User: The target is a small CPxCG-related zinc finger protein from Halalkalicoccus.

Target sequence: MPTYALTPIEDLGIEIDRDDPEITILVGEPDMESFVEGGGDTTYVCGDCGATILKDVERGAIGNLGFECIGCGTVLYLPAHDD

Starting antibody Fv, with heavy (HC) and light (LC) chains each numbered sequentially: VH: EVKLHQSGAELVNPGASVKISCKAPGYTFTNQNIEWVKQRPGHGLEWIGEIDPKNGKANYNEKFKDKATFTADTSSNTAYMQLSSLTSDDSAVYYCAKPMFHYWGQGTTVTVSS VL: DIELTQSPSSMYASLGERVTITCKASQDILNALNWFQQKPGKSPKTLIYHTSKLMDGVPSRFSGSGSGQDYSLIISSLEFEDMGIYYCLQLFLFPRTFGGGTKLELK

Predicted complex (target, then binder):
């Protein structure tokens, strides 16, 4: 069951305006456990705080999206195609 | 405000290939992925896939993985989609879009002679 | 693949009328939904992104709402230039998928 850490979007050299971003940024509810659970064996966590962002998902089924971390609020990026 | 300019209409024979270009402003070309879309009358809109111009990696809709090939040229700020082994089913208007489908190119009509 | 079902498939409406177009997703798409307009012979023009955010230059009579599986585009007071086909598009999962469109015509 692989686990990957998502990189904060600022560490990728991408500047965004959260009120008018060029990237779609998903925002979770305060008590949400993860944005998505199920469909595969891959888990993605916040690279800053370790909170679960996507749990047990199919790798490659979701990407080219930003996520506001439910634990620390850092905006994270999931690319469309991991290497 | 992003203006995307696509190459002109193509009239081609079955079995041939075509290459459609999509030029974006240089200041935005590498920021976000370029999306490709097919529109046929009566068949709606279909996502073909996207390319990350920073590294050239593409993500294809499974339906199109044997039909379309994406490339990007950062020196000319131009993305390309090649369609191979053309049939009449490939006759359509093809659009590029970026970022996140916020802005669309003007479309490129491909007509495959029957 | 996520299926988007738009309703109605076509409609007639009068100038000044409030118009509501709906898009239902086959699963939760977490507000990752855009609306765009296409006029005959023209390229698409995105009106709304991320469910409810207006693109620059889009008249304020357009609005979007929704969550989960259920989303709406609203035109508060129909204008002559609003005729065309309206589409929804989900950006949550690959492959990206489109609704079937809603053709809006004046009475």
């Amino acid at each position: 069951m692989p686990t990957y850490a998502l990189t904060p979007i600022e560490d990728l050299g991408i500047e965004i305006d959260r009120d008018d971003p060029e990237i779609t940024i998903l925002v979770g509810e305060p008590d949400m456990e993860s944005f998505v659970e199920g469909g595969g064996d891959t888990t993605y966590v916040c690279g800053d705080c370790g909170a679960t962002i996507l749990k047990d998902v199919e790798r490659g089924a979701i990407g080219n999206l930003g996520f506001e971390c439910i634990g620390c609020g850092t905006v994270l990026y999931l690319p469309a195609h991991d290497d | 405000e992003v203006k995307l300019h696509q190459s002109g209409a193509e009239l081609v024979n079955p079995g041939a290939s075509v290459k459609i270009s999509c030029k974006a402003p240089g200041y935005t070309f590498t920021n976000q992925n370029i999306e490709w879309v097919k529109q046929r009358p009566g068949h709606g809109l279909e996502w073909i896939g996207e390319i990350d111009p920073k590294n050239g990696k593409a993500n294809y809709n499974e339906k199109f993985k044997d039909k379309a090939t994406f490339t990007a040229d950062t020196s000319s700020n131009t993305a390309y989609m090649q369609l191979s082994s053309l049939t009449s089913d490939d006759s359509a208007v093809y659009y590029c879009a970026k970022p996140m489908f916020h802005y669309w190119g003007q479309g490129t009509t491909v007509t495959v002679s029957s | 693949d996520i299926e988007l079902t738009q309703s109605p498939s076509s409609m007639y409406a009068s100038l000044g009328e409030r118009v509501t177009i709906t898009c239902k997703a086959s699963q939760d798409i977490l507000n990752a939904l855009n609306w765009f307009q296409q006029k005959p012979g023209k390229s698409p023009k995105t009106l709304i992104y991320h469910t409810s955010k207006l693109m620059d230059g889009v008249p304020s009579r357009f609005s979007g709402s929704g969550s989960g599986q259920d989303y709406s585009l609203i035109i508060s007071s129909l204008e002559f230039e609003d005729m065309g086909i309206y589409y929804c598009l989900q950006l949550f999962l690959f492959p990206r998928t489109f609704g079937g469109g809603t053709k809006l015509e004046l009475k």

All structures and binding effects here are computed, not measured.

What happens with asparagine in place of HC Met100?

Reply: Met100, in CDR-H3, rests against target Ile23 and Thr24. With the swap, computed binding goes up, and this mutant becomes the reference, the design that further swaps build on. Asparagine keeps the Ile23 contact and hydrogen-bonds to Thr24, so a polar amide probably suits that threonine better than a greasy side chain does.

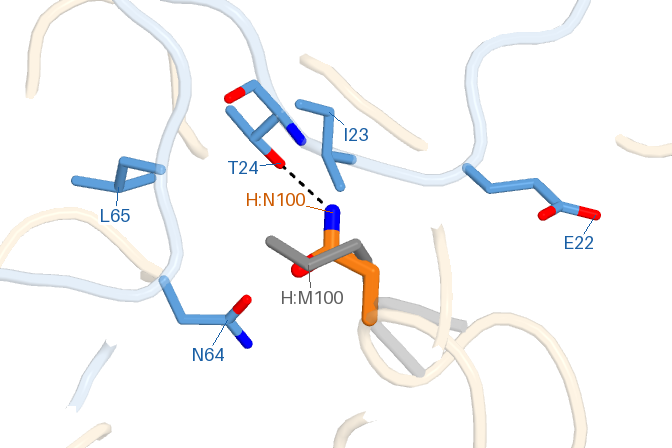
Asparagine (orange) in place of HC Met100 (gray), with target residues in blue, including Ile23, Thr24 and Asn64. These views use one predicted model apiece and draw its polar contacts as dashes; a bond that most other predictions lack is treated as absent in the text.

User: What about lysine in place of HC Thr30, with tyrosine in place of LC Phe94?

Reply: Thr30, in CDR-H1, touches target Ile14. Phe94, in CDR-L3, contacts target Ala61, Ile62, Gly63 and Ala80, and shares a backbone hydrogen bond with Ala61. The pair ranks worse and is dropped. Tyrosine preserves those contacts, while lysine finds no steady partner. Either losing Ile14 or burying a hydroxyl could be the cost.

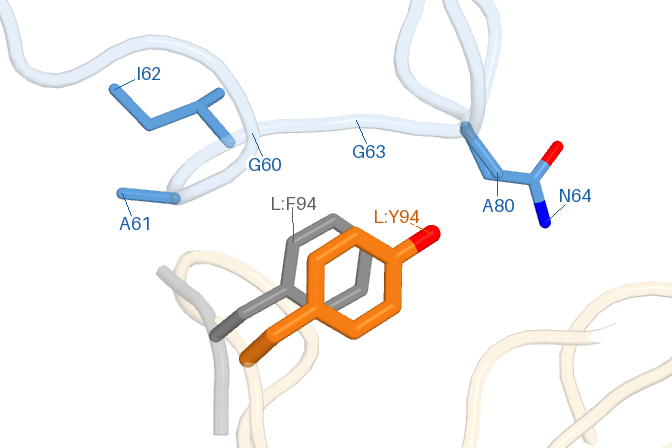
Tyrosine in place of LC Phe94, near target Ala61, Ile62, Gly63 and Ala80.

User: And threonine in place of HC Ala58, with glycine in place of HC Pro99?

Reply: Ala58, in CDR-H2, grazes target His81, and Pro99, in CDR-H3, leans on target Glu22. Together the swaps are predicted to be helpful, and both join the reference. Thr58 only brushes target Asp82 and Asp83, as Gly99 does Glu22. However, HC Asn100 gains hydrogen bonds to the target backbone at Thr24 and Asn64, and HC Asn31 gains one at Glu15. Glycine may let the loop settle better, though neither swap can be credited alone.

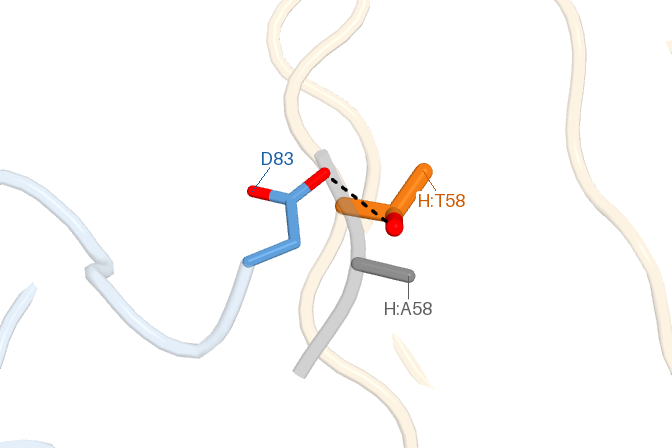
Threonine in place of HC Ala58, near target Asp83.

User: How about valine in place of LC Leu30, plus leucine in place of LC Ala32?

Reply: Both sit in CDR-L1, Leu30 against target Leu26 and Phe35, and Ala32 just reaching target Thr24 and Leu26. Computed binding goes down sharply, so the reference stays. The mutant cannot be placed reliably on the target. Shortening one side chain while enlarging its neighbour may spoil the fit to this hydrophobic patch.

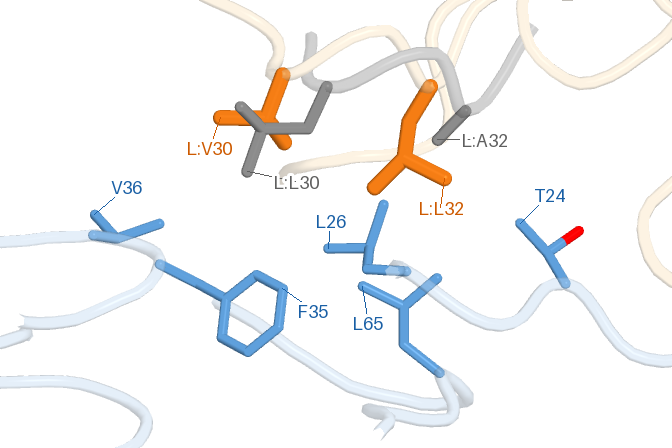
Valine and leucine in place of LC Leu30 and Ala32, with target Thr24, Leu26 and Phe35.

User: What does tryptophan in place of LC Leu91 do?

Reply: Leu91, in CDR-L3, lightly touches target Thr24 and Leu65. The mutant ranks far worse and is discarded. No dependable complex emerges, but a plausible explanation is that the bulky indole has no room. A light contact need not mean there is space to fill.

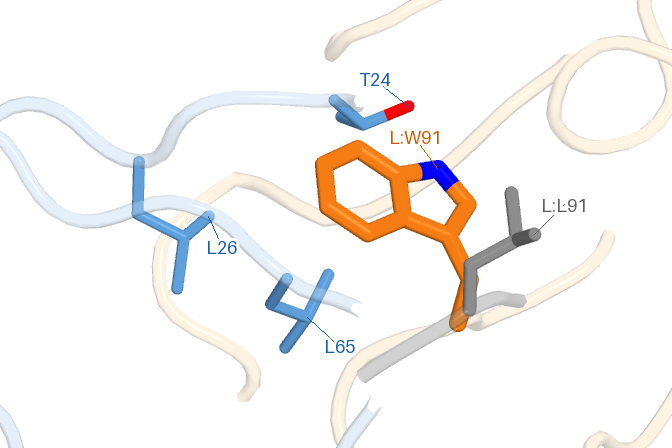
Tryptophan in place of LC Leu91, with target Thr24, Leu26 and Leu65.

User: And glycine in place of HC Asn33?

Reply: Asn33, in CDR-H1, lies against target Asn64. By the model, this mutant is much less likely to bind, and the reference stands. Glycine makes no lasting contact, and HC Asn31 loses its bond to the backbone of target Glu15. The asparagine probably both supports Asn64 and steadies its own loop.

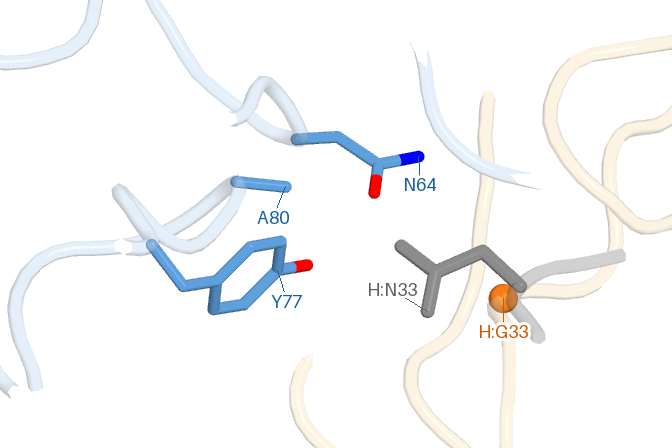
Glycine in place of HC Asn33, with target Asn64, Tyr77 and Ala80.

User: What about valine in place of LC Phe92?

Reply: Phe92, in CDR-L3, nestles among target Leu26, Val36 and Ile62. The swap is expected to hurt and is not kept. Valine merely skims target Ile62 and Leu65. Although hydrophobic, it seems too short to span the patch that the ring covers.

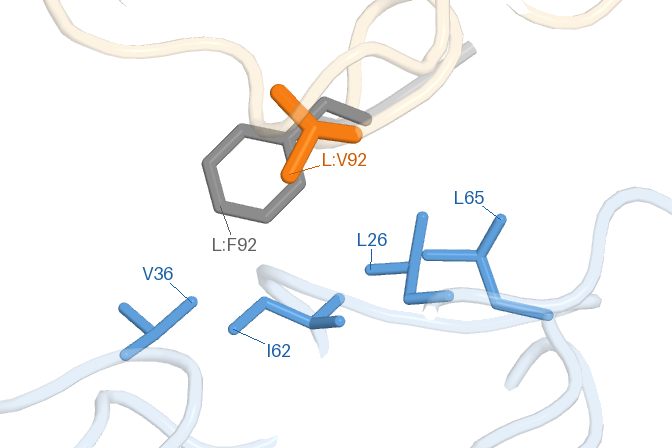
Valine in place of LC Phe92, with target Leu26, Val36, Ile62 and Leu65.

User: How does glutamine in place of LC Arg96 fare?

Reply: Arg96, in CDR-L3, hydrogen-bonds to the backbone of target Gly63. Computed binding falls steeply, so arginine stays. Glutamine has no stable target contact, presumably lacking the reach and positive charge that suit arginine to a backbone carbonyl.

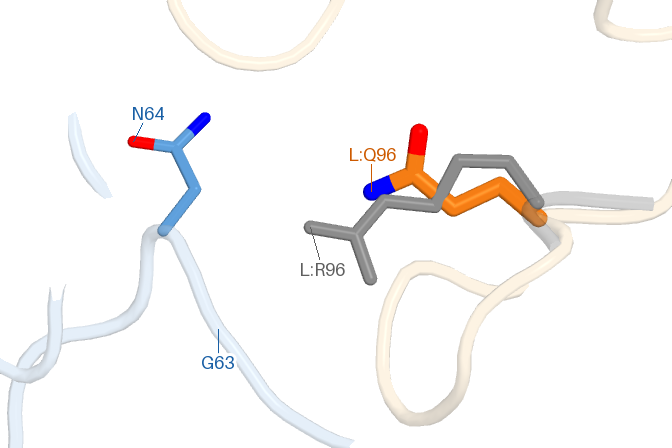
Glutamine in place of LC Arg96, with target Gly63 and Asn64.

User: And threonine in place of HC Glu35?

Reply: Glu35, in CDR-H1, just reaches target Asn64. This swap is predicted to be harmful and is left out. Threonine loses that touch, and two hydrogen bonds vanish elsewhere: HC Tyr103 to target Glu22, and LC Tyr49 to target Asp20. The short, branched side chain may act indirectly, by shifting how the antibody sits.

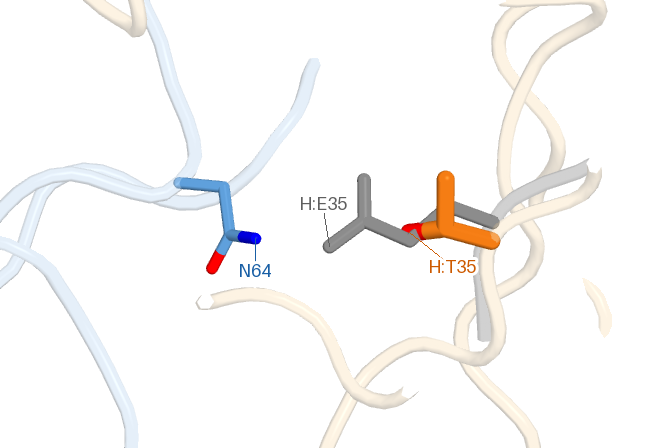
Threonine in place of HC Glu35, with target Asn64.

User: What happens with proline in place of HC Asn100?

Reply: Asn100 contacts target Ile23 and bonds to the target backbone at Thr24 and Asn64. The mutant ranks worse, leaving the reference unchanged. Proline presses against target Glu22, Ile23 and Thr24 but cannot donate a hydrogen bond. As with methionine, packing alone appears to be worth less here than polar bonding.

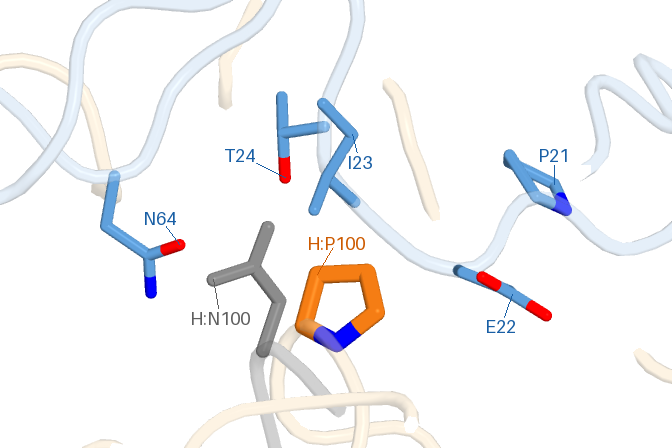
Proline in place of HC Asn100, with target Glu22, Ile23, Thr24 and Asn64.

User: What about glutamate in place of HC Gly99?

Reply: Gly99 has only a faint contact with target Glu22. Computed binding goes down, and glycine is retained. The glutamate lies against Glu22, while hydrogen bonds from HC Tyr103 to that residue and from HC Asn100 to target Asn64 disappear. Crowding and repulsion between two acids are likely causes.

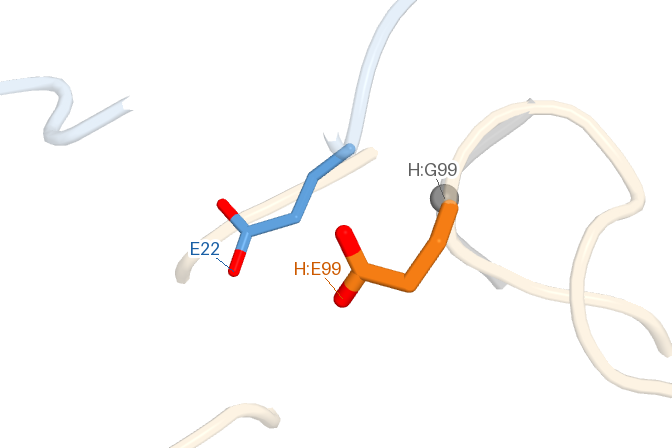
Glutamate in place of HC Gly99, with target Glu22.

User: And methionine in place of HC Glu35?

Reply: Glu35 still grazes target Asn64. The swap is predicted to be harmless but no gain, so the reference keeps glutamate. Methionine makes the same light contact. Taken with the threonine mutant, this suggests that a long side chain matters more here than a charge.

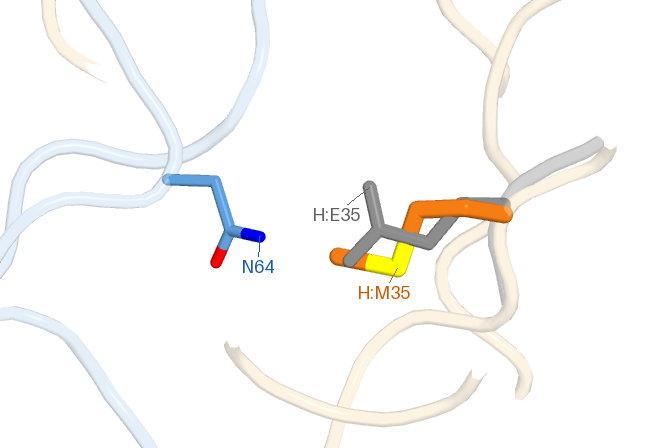
Methionine in place of HC Glu35, with target Asn64.

User: How about isoleucine in place of LC Phe92, with glycine in place of LC Arg96?

Reply: Phe92 covers target Leu26, Val36 and Ile62, and Arg96 bonds to target Gly63. The model finds this mutant far less likely to bind, and it is set aside. Its placement is too uncertain to read contacts from. The result fits the earlier predicted losses from shortening either side chain.

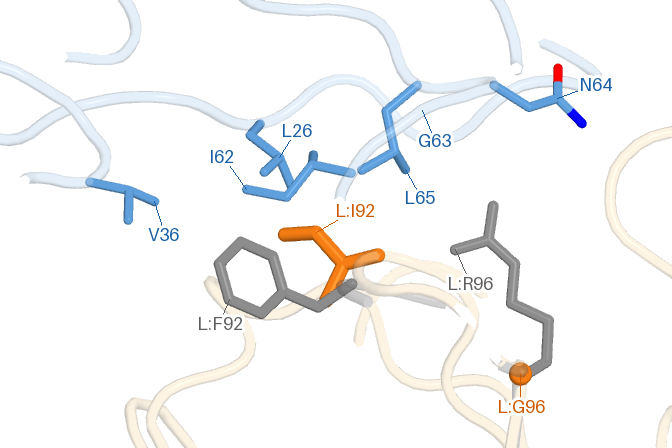
Isoleucine and glycine in place of LC Phe92 and Arg96, overlaid on the reference's pose beside target Leu26, Val36, Ile62 and Gly63.

User: What does isoleucine in place of LC His50 do?

Reply: His50, in CDR-L2, touches target Thr24 and hydrogen-bonds to the backbone of target Ile25. The mutant ranks better and becomes the reference. Isoleucine gives up that bond but stays against Thr24. Meanwhile target Glu22 trades its contacts with HC His102 and Tyr103 for hydrogen bonds with HC Thr28 and Asn31. The gain may come from this rearrangement, or from a better nonpolar fit at Thr24.

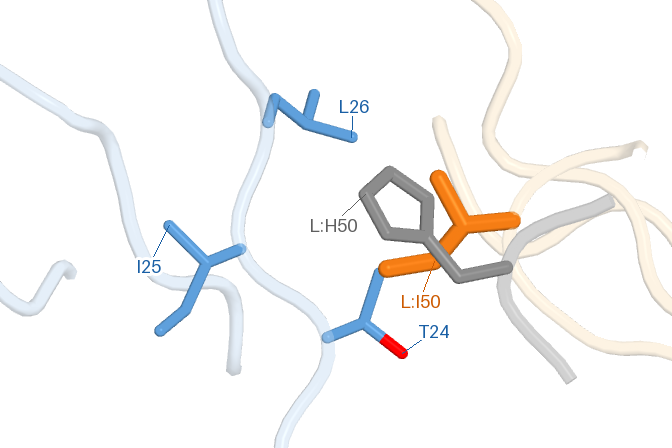
Isoleucine in place of LC His50, with target Thr24, Ile25 and Leu26.

User: And lysine in place of HC Thr30, on its own?

Reply: In this reference, Thr30 has no steady partner on the target. Computed binding is about unchanged, and the swap is not adopted. Lysine finds no partner either. This does not settle the earlier double mutant, where Thr30 had a contact with target Ile14 to lose.

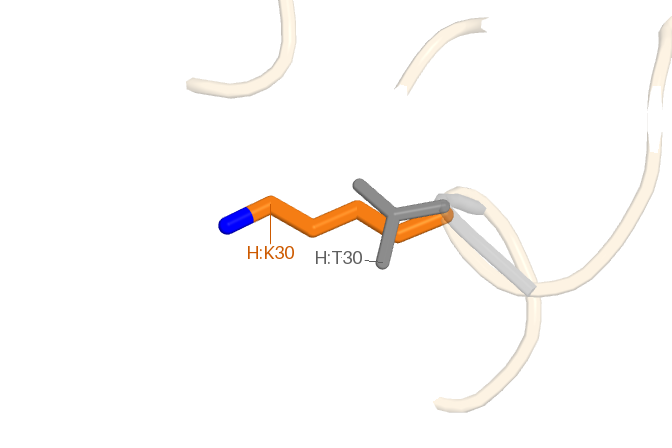
Lysine in place of HC Thr30, with no target residue near enough to show.

User: What about asparagine in place of HC His102, with tyrosine in place of LC Leu93?

Reply: His102, in CDR-H3, rests on target Pro21 and bonds to its backbone. Leu93, in CDR-L3, contacts target Ala61 and Ile62. The pair is expected to help, and both enter the reference. Tyrosine keeps leucine's partners. Asn102 hardly reaches Pro21, but HC Asn100 now bonds to that backbone and touches target Glu22. Broader aromatic packing or a resettled CDR-H3 could be responsible, and the two cannot be separated.

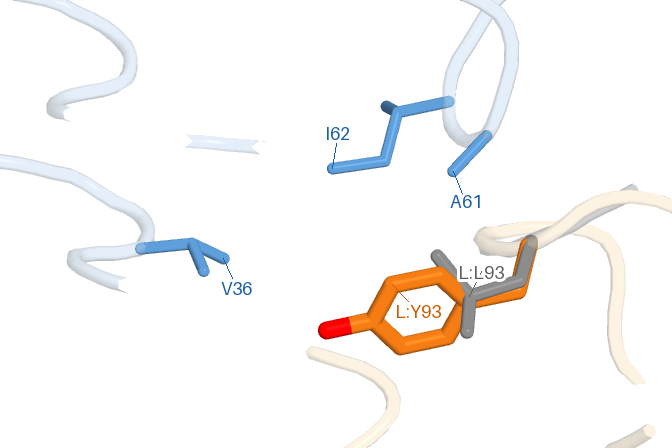
Tyrosine in place of LC Leu93, with target Val36, Ala61 and Ile62.

User: Which design is best overall?

Reply: The current reference, which ranks far better than the start and has a confidently predicted interface. It carries HC Thr58, Gly99, Asn100 and Asn102, with LC Ile50 and Tyr93.

Final sequence: VH: EVKLHQSGAELVNPGASVKISCKAPGYTFTNQNIEWVKQRPGHGLEWIGEIDPKNGKTNYNEKFKDKATFTADTSSNTAYMQLSSLTSDDSAVYYCAKGNFNYWGQGTTVTVSS VL: DIELTQSPSSMYASLGERVTITCKASQDILNALNWFQQKPGKSPKTLIYITSKLMDGVPSRFSGSGSGQDYSLIISSLEFEDMGIYYCLQLFYFPRTFGGGTKLELK

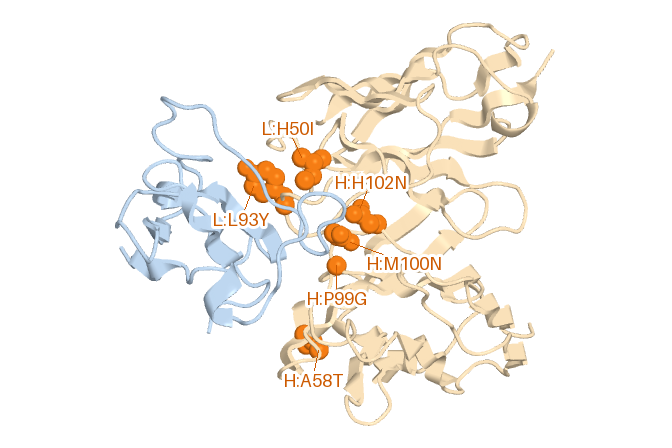
The whole final complex, with the target pale blue, the binder pale orange and side chains that differ from the start as orange spheres.

User: What does this target want from a binder?

Reply: The predictions favor hydrophobic coverage from the light chain. That means a large ring at LC 92 against target Leu26, Val36, Ile62, Leu65 and Phe67, with LC Tyr93 and Phe94 over target Ala61 and Ile62, and LC Ile50 against target Thr24.

They also favor well-placed polar side chains: LC Arg96 bonding to the target backbone at Gly63, HC Asn33 against target Asn64, and HC Asn100 bonding to the target backbone around Pro21 and Glu22. Glycine appears to suit HC 99, and a long side chain HC 35.

They argue against shrinking LC 92, LC 96, HC 33 or HC 35, and against tryptophan at LC 91 or LC Val30 paired with Leu32. They also disfavor methionine or proline at HC 100, and an acid at HC 99, beside target Glu22.